The binder covers a mostly helical surface on the serine/threonine-protein kinase ppk5 from sordariomyceta, where aliphatic and aromatic side chains form a hydrophobic patch bordered by polar and charged residues. It is a 66-residue minibinder that lays two helices across this patch. All structures and outcomes here are computed predictions, and none has been tested by experiment.

Target sequence: MEWDSQIDIWSIGLMVWDLVEGGRLFRAVKGGHLNDEQHLAEMVSLLGPPPKAFLQRSSKCRQYWDSEGEPAKNQSNWIAATQIPVQSLESREKRLNGEDKALMLQFVRKILRWLPEDRSSAQDLFEDKFFTQNM

Starting binder: DLRDEALEEVLEERARLRKRVKEAEENGDGGDDASPKEIRELMERILLLERIIDKYQRFLAQRAAQ

In silico complex, binder last:
């Protein structure tokens, strides 16, 4: 449950977003203050629902999702009071068009994953088309 | 405006990672010896940040030439 090298990759992805958009991807604010429930709701809207492995790592997830042992579903239901925002990475990206937008979103999606082990390595990201397009 | 702050964050993160590599190479005052794998991973992140900075700086130079 501690910091590891894959958490730093997440921060790098957010830095790229900030450079491209000039604004934060996650607001995570309710009533003028940082709020974990709002942050998780934003993550669900932008990343999709978390995998079971994410939910199983922290008992705090039970505050926000029902049982992860539901065999009939591939995912748990959101049970927290905060409504999942209606948004997507596509709708939030407002500065780029066409192929540039597609490449940026594909790059960011390699990073913004619920599980740290699903995130691309710095080595793979270094070679991404986002950096080499139109050479 | 927020892009200037974002660039500063990238530069600060690169500096933090460079310092972490230096400390790990000096057999770490952080306690444990960093493995060669951990040092390699830190260096890969530094290179990624440098590529991000380079892309952003090229973007700025292109706009200034127009």
């Amino acid at each position: 449950m501690e910091w590891d090298s894959q958490i730093d990759i997440w921060s790098i992805g957010l830095m790229v977003w900030d450079l491209v958009e000039g604004g934060r991807l996650f607001r995570a604010v309710k009533g003028g203050h940082l709020n974990d429930e709002q942050h998780l709701a934003e993550m669900v809207s932008l990343l999709g629902p978390p995998p079971k492995a994410f939910l199983q790592r922290s008992s705090k997830c039970r505050q926000y999702w029902d049982s992860e042992g539901e065999p009939a579903k591939n995912q748990s239901n959101w049970i927290a009071a905060t409504q999942i925002p209606v948004q997507s990475l596509e709708s939030r990206e407002k500065r780029l068009n066409g192929e540039d937008k597609a490449l940026m979103l594909q790059f960011v999606r390699k990073i913004l994953r619920w599980l740290p082990e699903d995130r691309s390595s710095a080595q793979d990201l270094f070679e991404d088309k986002f950096f080499t397009q139109n050479m | 405006d927020l892009r200037d702050e974002a660039l500063e964050e990238v530069l600060e993160e690169r500096a933090r990672l460079r310092k972490r590599v230096k400390e790990a190479e000096e057999n770490g005052d952080g306690g444990d010896d960093a493995s060669p794998k951990e040092i390699r991973e830190l260096m890969e992140r530094i290179l990624l940040l440098e590529r991000i900075i380079d892309k952003y700086q090229r973007f700025l130079a292109q706009r200034a030439a127009q």

## Variant 1: positions 13, 17, 41 and 47

The binder changes are Glu13 to Arg, Leu17 to Tyr, Glu41 to Asn and Leu47 to Arg. Glu13 rests on target Met15, close to the like-charged Asp8, which Leu17 only grazes. Glu41 hydrogen-bonds to target Ser5, and Leu47 lies against target Phe126. The binder carrying all four is predicted to outperform the start and becomes the working design.

Arg13 forms a salt bridge with target Asp8 and a hydrogen bond with Ser11. Tyr17 also bonds to Asp8, Arg47 bonds to target Gln123, and Asn41 has no stable partner. Turning repulsion into attraction at Asp8 probably helps, though no change is tested alone.

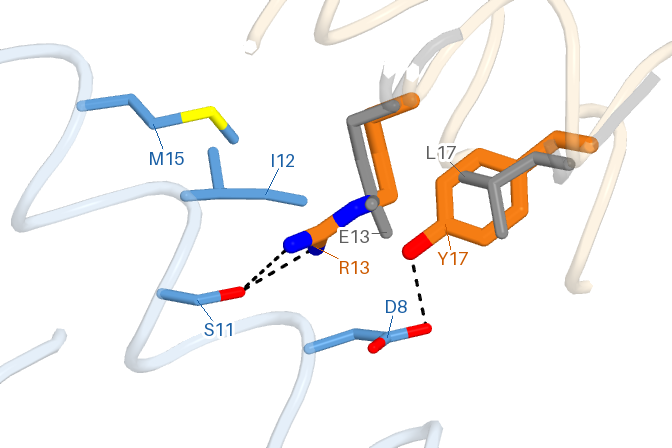
Glu13 to Arg and Leu17 to Tyr near target Asp8, Ser11 and Met15, with old side chains gray, new ones orange and target residues blue. The close-ups each come from a single predicted structure, whose polar contacts are dashed; the description keeps to bonds found in a majority of the models.

## Variant 2: position 60

Leu60 to Phe alters a binder residue with no lasting target contact. Think of it as neutral for predicted binding. The ring reaches target Val20, but contacts with target Met15 and Gln123 drop away elsewhere, perhaps cancelling the gain. Leu60 stays.

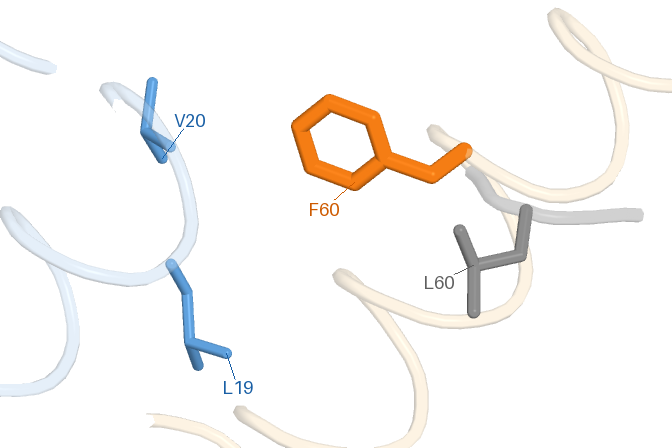
Leu60 to Phe beside target Leu19 and Val20.

## Variant 3: position 45

Arg45 to His replaces a second-helix residue that leans on target Ser5 and bonds to its backbone. The variant shows improved binding in the model and becomes the working design.

His45 nestles among target Trp3, Ser5, Asp8, Ile9 and Ala122, and hydrogen-bonds to Asp8. Binder Tyr17 and Leu42 now meet Trp3 too. The compact polar ring seems to fit this partly hydrophobic site better than a long, flexible arginine.

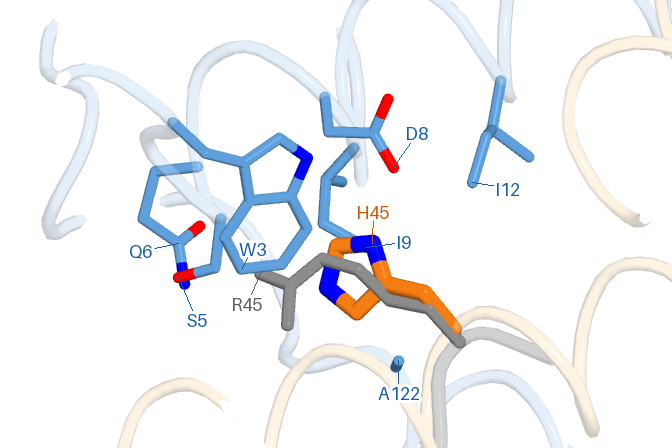
Arg45 to His among target Trp3, Ser5, Asp8, Ile9 and Ala122.

## Variant 4: position 2

Leu2 to Tyr alters the binder's contact with target Gly22 and Gly23: predicted binding holds steady. Tyrosine adds target Arg24, but covering more of this loop apparently earns little. Leu2 stays.

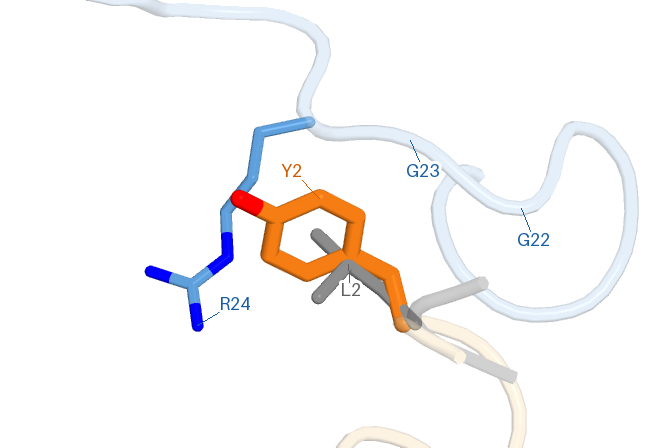
Leu2 to Tyr beside target Gly22, Gly23 and Arg24.

## Variant 5: positions 32 and 33

Asp32 to Thr and Asp33 to Pro replace binder loop residues that brush target Met1. The substitutions are neutral for predicted affinity and are set aside. Neither new residue holds a contact, suggesting that this loop contributes little.

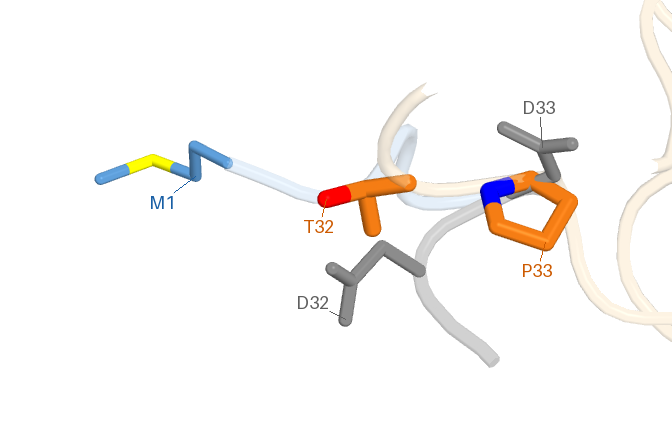
Asp32 to Thr and Asp33 to Pro with target Met1.

## Variant 6: positions 44 and 51

Glu44 to Leu accompanies Arg51 to Tyr. Glu44 skims target Ala122 and Gln123, while Arg51 lies on target Phe126 and Phe131 and bonds to the Phe126 backbone. Incorporating both is expected to reduce affinity sharply, so neither is kept.

Leu44 remains peripheral. Tyr51 retains only its packing against Phe126, and hydrogen bonds to target Trp3 and Gln123 disappear elsewhere. The bulky ring may fit poorly, but its effect cannot be separated from that of Leu44.

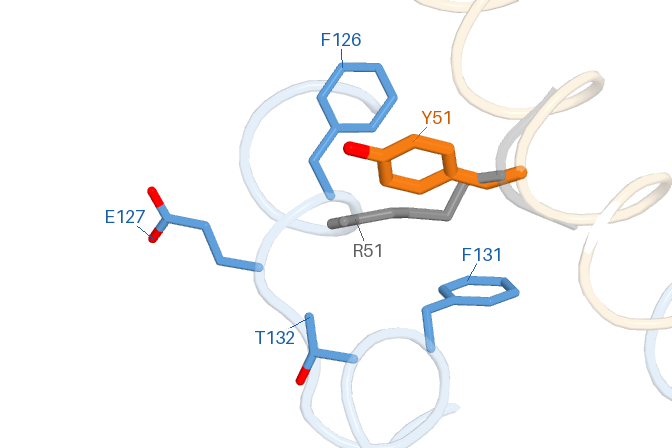
Arg51 to Tyr near target Phe126 and Phe131.

## Variant 7: positions 1, 17, 45 and 48

The changes are Asp1 to Leu, Tyr17 to His, His45 to Tyr and Leu48 to Met. Asp1 grazes target Gly22, Tyr17 and His45 engage target Trp3 and Asp8, and Leu48 sits among target Ile12, Ala122, Leu125 and Phe131. This binder is predicted to fall far short of the working design and is dropped.

Leu1 makes no stable contact, and His17 keeps the Asp8 bond but loses Trp3. Tyr45 touches only Asp8 and Ile12, without a hydrogen bond, while Met48 trades target Ala122 for Phe126. Disruption around Trp3 is a plausible cause.

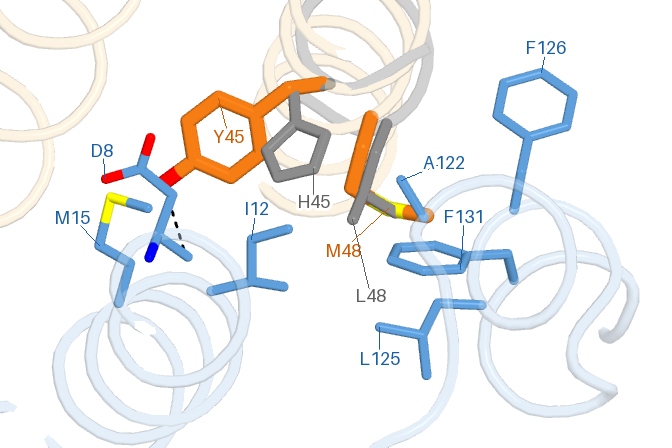
His45 to Tyr and Leu48 to Met near target Asp8, Ile12, Leu125 and Phe131.

## Variant 8: positions 17 and 41

Tyr17 to Glu comes with Asn41 to Ser. Tyr17 bonds to target Trp3 and Asp8, and Asn41 by now rests on target Trp3 and Ser5. Think of the pair as a large predicted downgrade, which is not carried forward.

Glu17 has no steady partner, Ser41 just reaches target Ile7, and binder His45 loses its hold on Trp3 and Asp8. Removing the ring and placing a negative charge near Asp8 probably unsettles the whole cluster.

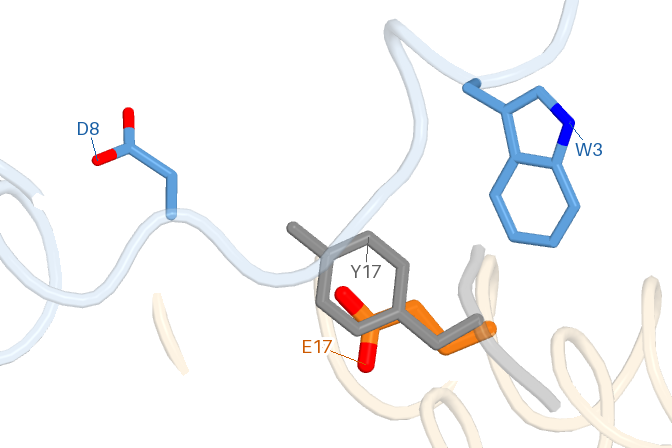
Tyr17 to Glu with target Trp3 and Asp8.

## Variant 9: position 51

Arg51 to Ala trims the side chain that covers target Phe126 and Phe131 and bonds to the Phe126 backbone. The variant shows essentially unchanged binding in the model, and Arg51 stays.

Alanine still touches both rings, so the hydrogen bond looks dispensable. The decline in variant 6 therefore more likely reflects tyrosine's bulk, Leu44 or both.

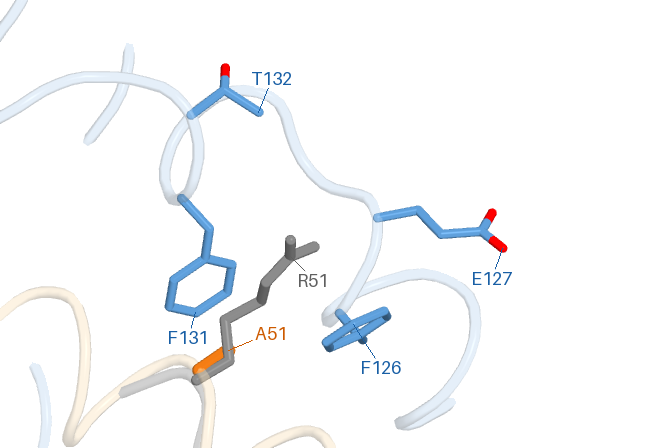
Arg51 to Ala beside target Phe126 and Phe131.

## Variant 10: positions 6, 17, 44 and 59

This variant combines Ala6 to Met, Tyr17 to Gln, Glu44 to Gln and Phe59 to Leu. Ala6 meets target Asp18 and Leu19, Tyr17 holds target Trp3 and Asp8, Glu44 skims target Ala122 and Gln123, and Phe59 rests on target Met135. Predicted binding deteriorates, and the working design stands.

Met6 keeps alanine's partners, while Gln44 and Leu59 make only glancing contacts. Gln17 disengages, and binder Arg13 loses its salt bridge. Those losses around Asp8 may outweigh new hydrogen bonds to target Phe131 and Gln133.

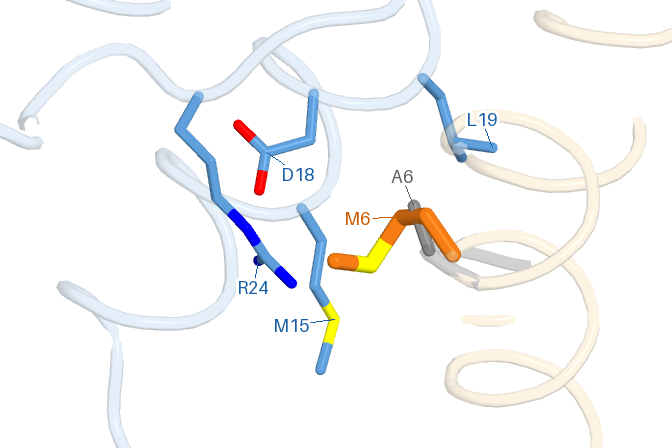
Ala6 to Met near target Met15, Asp18 and Leu19.

## Variant 11: position 38

Glu38 to Leu replaces a residue at the fringe of target Met1 and Trp3. The substitution is neutral for computed affinity and is not kept. Leucine settles against Trp3, possibly offset by losses that include binder Tyr17's bond to Trp3 and binder Arg13's salt bridge.

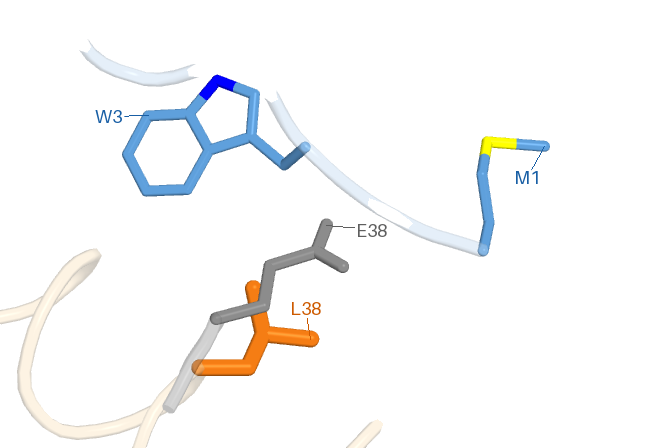
Glu38 to Leu with target Met1 and Trp3.

## Variant 12: position 62

Gln62 to Ile alters a residue that scarcely reaches target Met135. Incorporating it is not expected to alter affinity. Isoleucine finds no regular partner, consistent with a position outside the main interface. Gln62 stays.

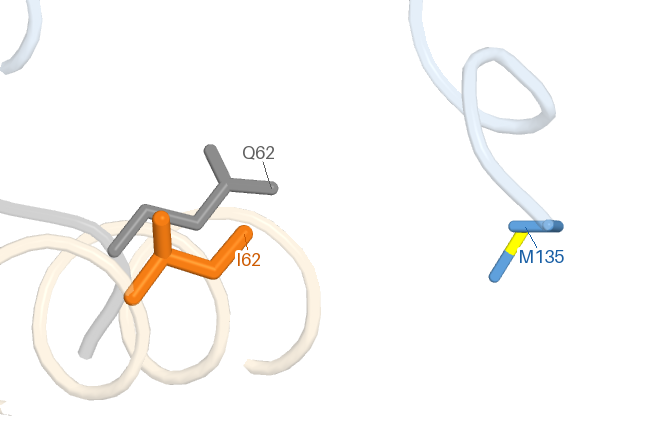
Gln62 to Ile with target Met135.

## Variant 13: position 9

Glu9 to Gln removes the charge from a side chain lying on target Met15. The resulting binder roughly matches the working design in predicted binding. Glutamine only brushes target Met15 and Arg24, suggesting that the original contact matters little. Glu9 stays.

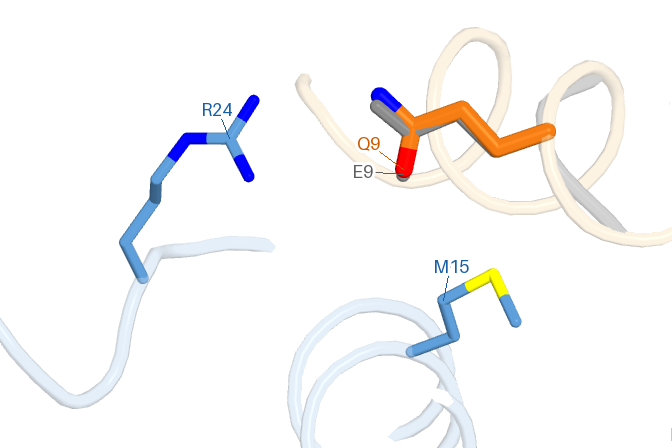
Glu9 to Gln near target Met15 and Arg24.

## Variant 14: position 41

Asn41 to His puts a ring where the amide meets target Trp3 and Ser5. Think of it as neutral for modelled binding. Histidine keeps the same partners and seems to do the same job, although binder Arg47 loses its bond to target Gln123. Asn41 stays.

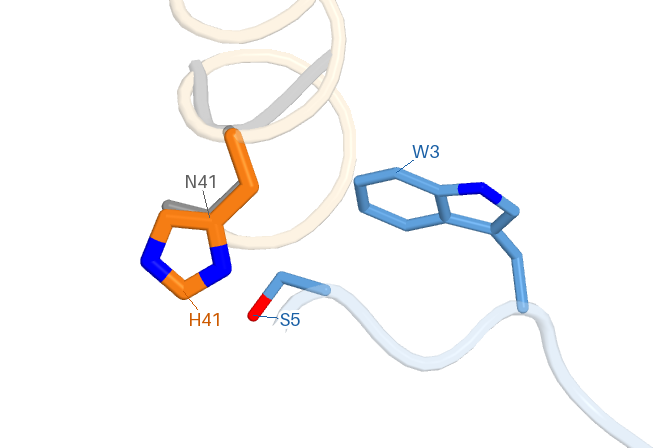
Asn41 to His beside target Trp3 and Ser5.

## Variant 15: positions 9 and 38

Glu9 to Gln returns with Glu38 to Asp. Glu9 lies on target Met15, and Glu38 grazes target Met1 and Trp3. The variant shows about the same predicted binding and is set aside. Both new residues touch the target only lightly, as might be expected at tolerant edge positions.

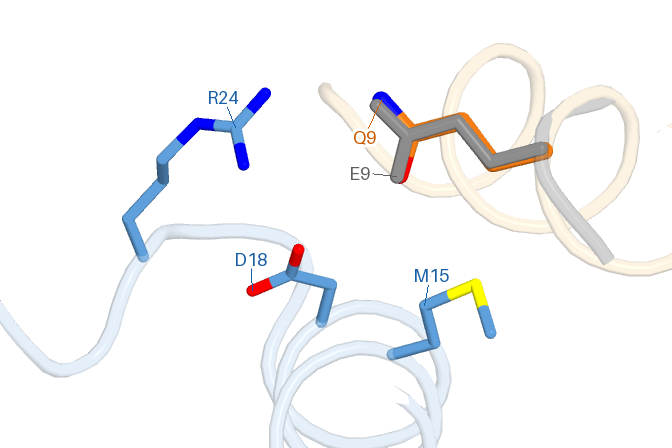
Glu9 to Gln with target Met15, Asp18 and Arg24.

## Variant 16: positions 6 and 59

Ala6 to Val is paired with Phe59 to Met. Ala6 sits against target Asp18 and Leu19, and Phe59 against target Met135. Predicted binding improves, and this becomes the working design.

Val6 adds target Met15, Met59 lies on target Val20, and binder Lys55 gains a hydrogen bond to target Gln133. Fuller coverage of the hydrophobic patch is a likely reason, though either change could be responsible.

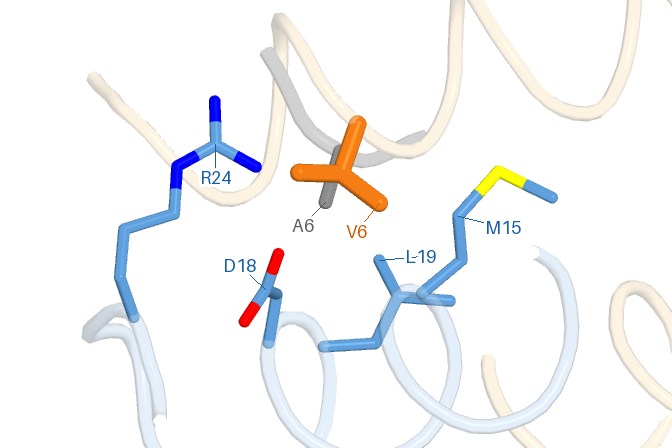
Ala6 to Val beside target Met15, Asp18 and Leu19.

## Variant 17: positions 13, 38, 51 and 56

The changes are Arg13 to Ile, Glu38 to Asp, Arg51 to Lys and Tyr56 to Arg. Arg13 bonds to target Asp8 and Ser11, and Glu38 now touches target Trp3. Arg51 covers target Phe126 and Phe131, and Tyr56 covers target Leu19. Together the substitutions greatly reduce predicted affinity and are dropped.

Ile13 retains only target Met15, Arg56 hardly reaches Leu19, and binder Tyr17 loses Trp3. Asp38 and Lys51 preserve their packing, and the backbone bond lost at 51 already appears dispensable. Positions 13 and 56 are thus the likelier causes.

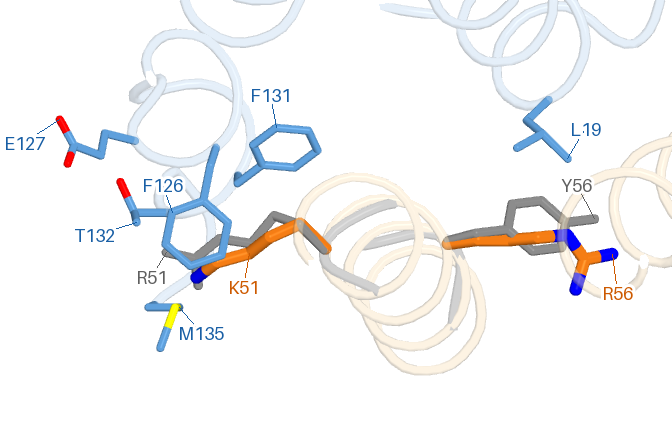
Arg51 to Lys and Tyr56 to Arg near target Leu19, Phe126 and Phe131.

## Variant 18: position 3

Arg3 to Tyr replaces a side chain that bonds to the target backbone at Leu19, Val20 and Glu21 but lies near the like-charged target Arg95. Incorporating it is predicted to reduce affinity, so Arg3 stays.

Tyrosine keeps contact with target Leu19 and Gly22 and bonds to Arg95, but gives up the backbone bonds. Arginine's ability to donate hydrogen bonds to neighbouring carbonyls seems worth more than relief from the repulsion.

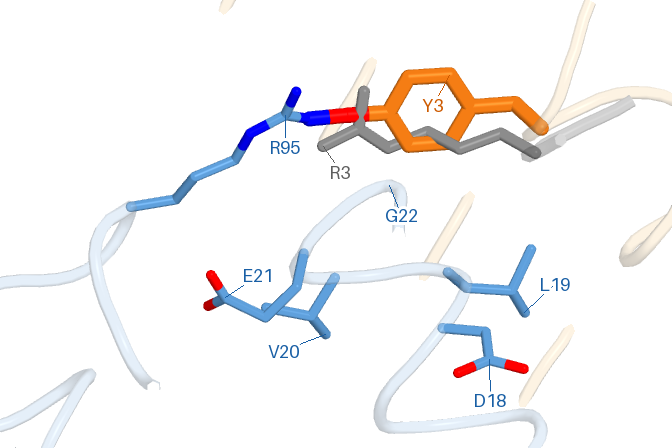
Arg3 to Tyr near target Leu19, Val20, Glu21 and Arg95.

## The resulting design

The best design is variant 16, predicted to bind far better than the start. It carries Ala6 to Val, Glu13 to Arg, Leu17 to Tyr, Glu41 to Asn, Arg45 to His, Leu47 to Arg and Phe59 to Met.

Final binder: DLRDEVLEEVLERRARYRKRVKEAEENGDGGDDASPKEIRNLMEHIRLLERIIDKYQRMLAQRAAQ

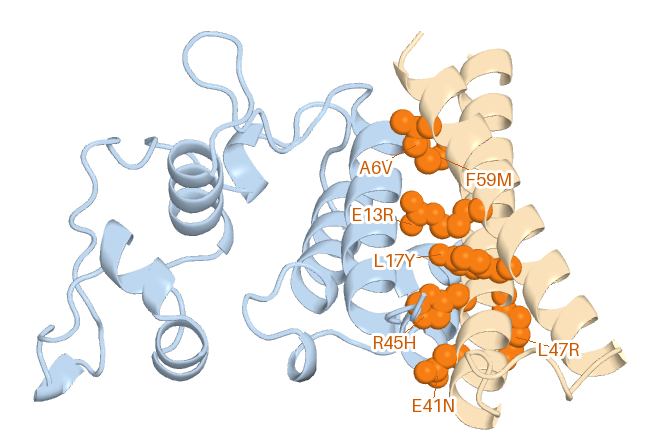
The whole final complex, with the target pale blue, the binder pale orange and side chains that differ from the start as orange spheres.

## What this target wants

Around target Trp3 and Asp8, the predictions favor a positive charge at binder position 13 and hydrogen-bonding rings nearby: tyrosine at 17 and the smaller histidine at 45. Only the His45 gain is isolated, but every variant that replaces Tyr17 fares worse. At the other end of the interface, they favor binder Arg3 bonding to the target backbone.

The hydrophobic middle, including target Ile12, Met15, Val16, Leu19 and Phe131, is covered by binder Val10, Leu48, Leu49, Ile52 and Tyr56, none tested alone. The predictions favor extending that coverage with Val6 and Met59 together. Binder positions 2, 9, 32, 33, 38, 60 and 62 show some tolerance, as do 41 for histidine and 51 for alanine.

The predictions argue against acidic residues at binder positions 13 and 17 and against trading Arg3's backbone bonds for a ring. More tentatively, they disfavor tyrosine at 45 or 51 and a charge at 56.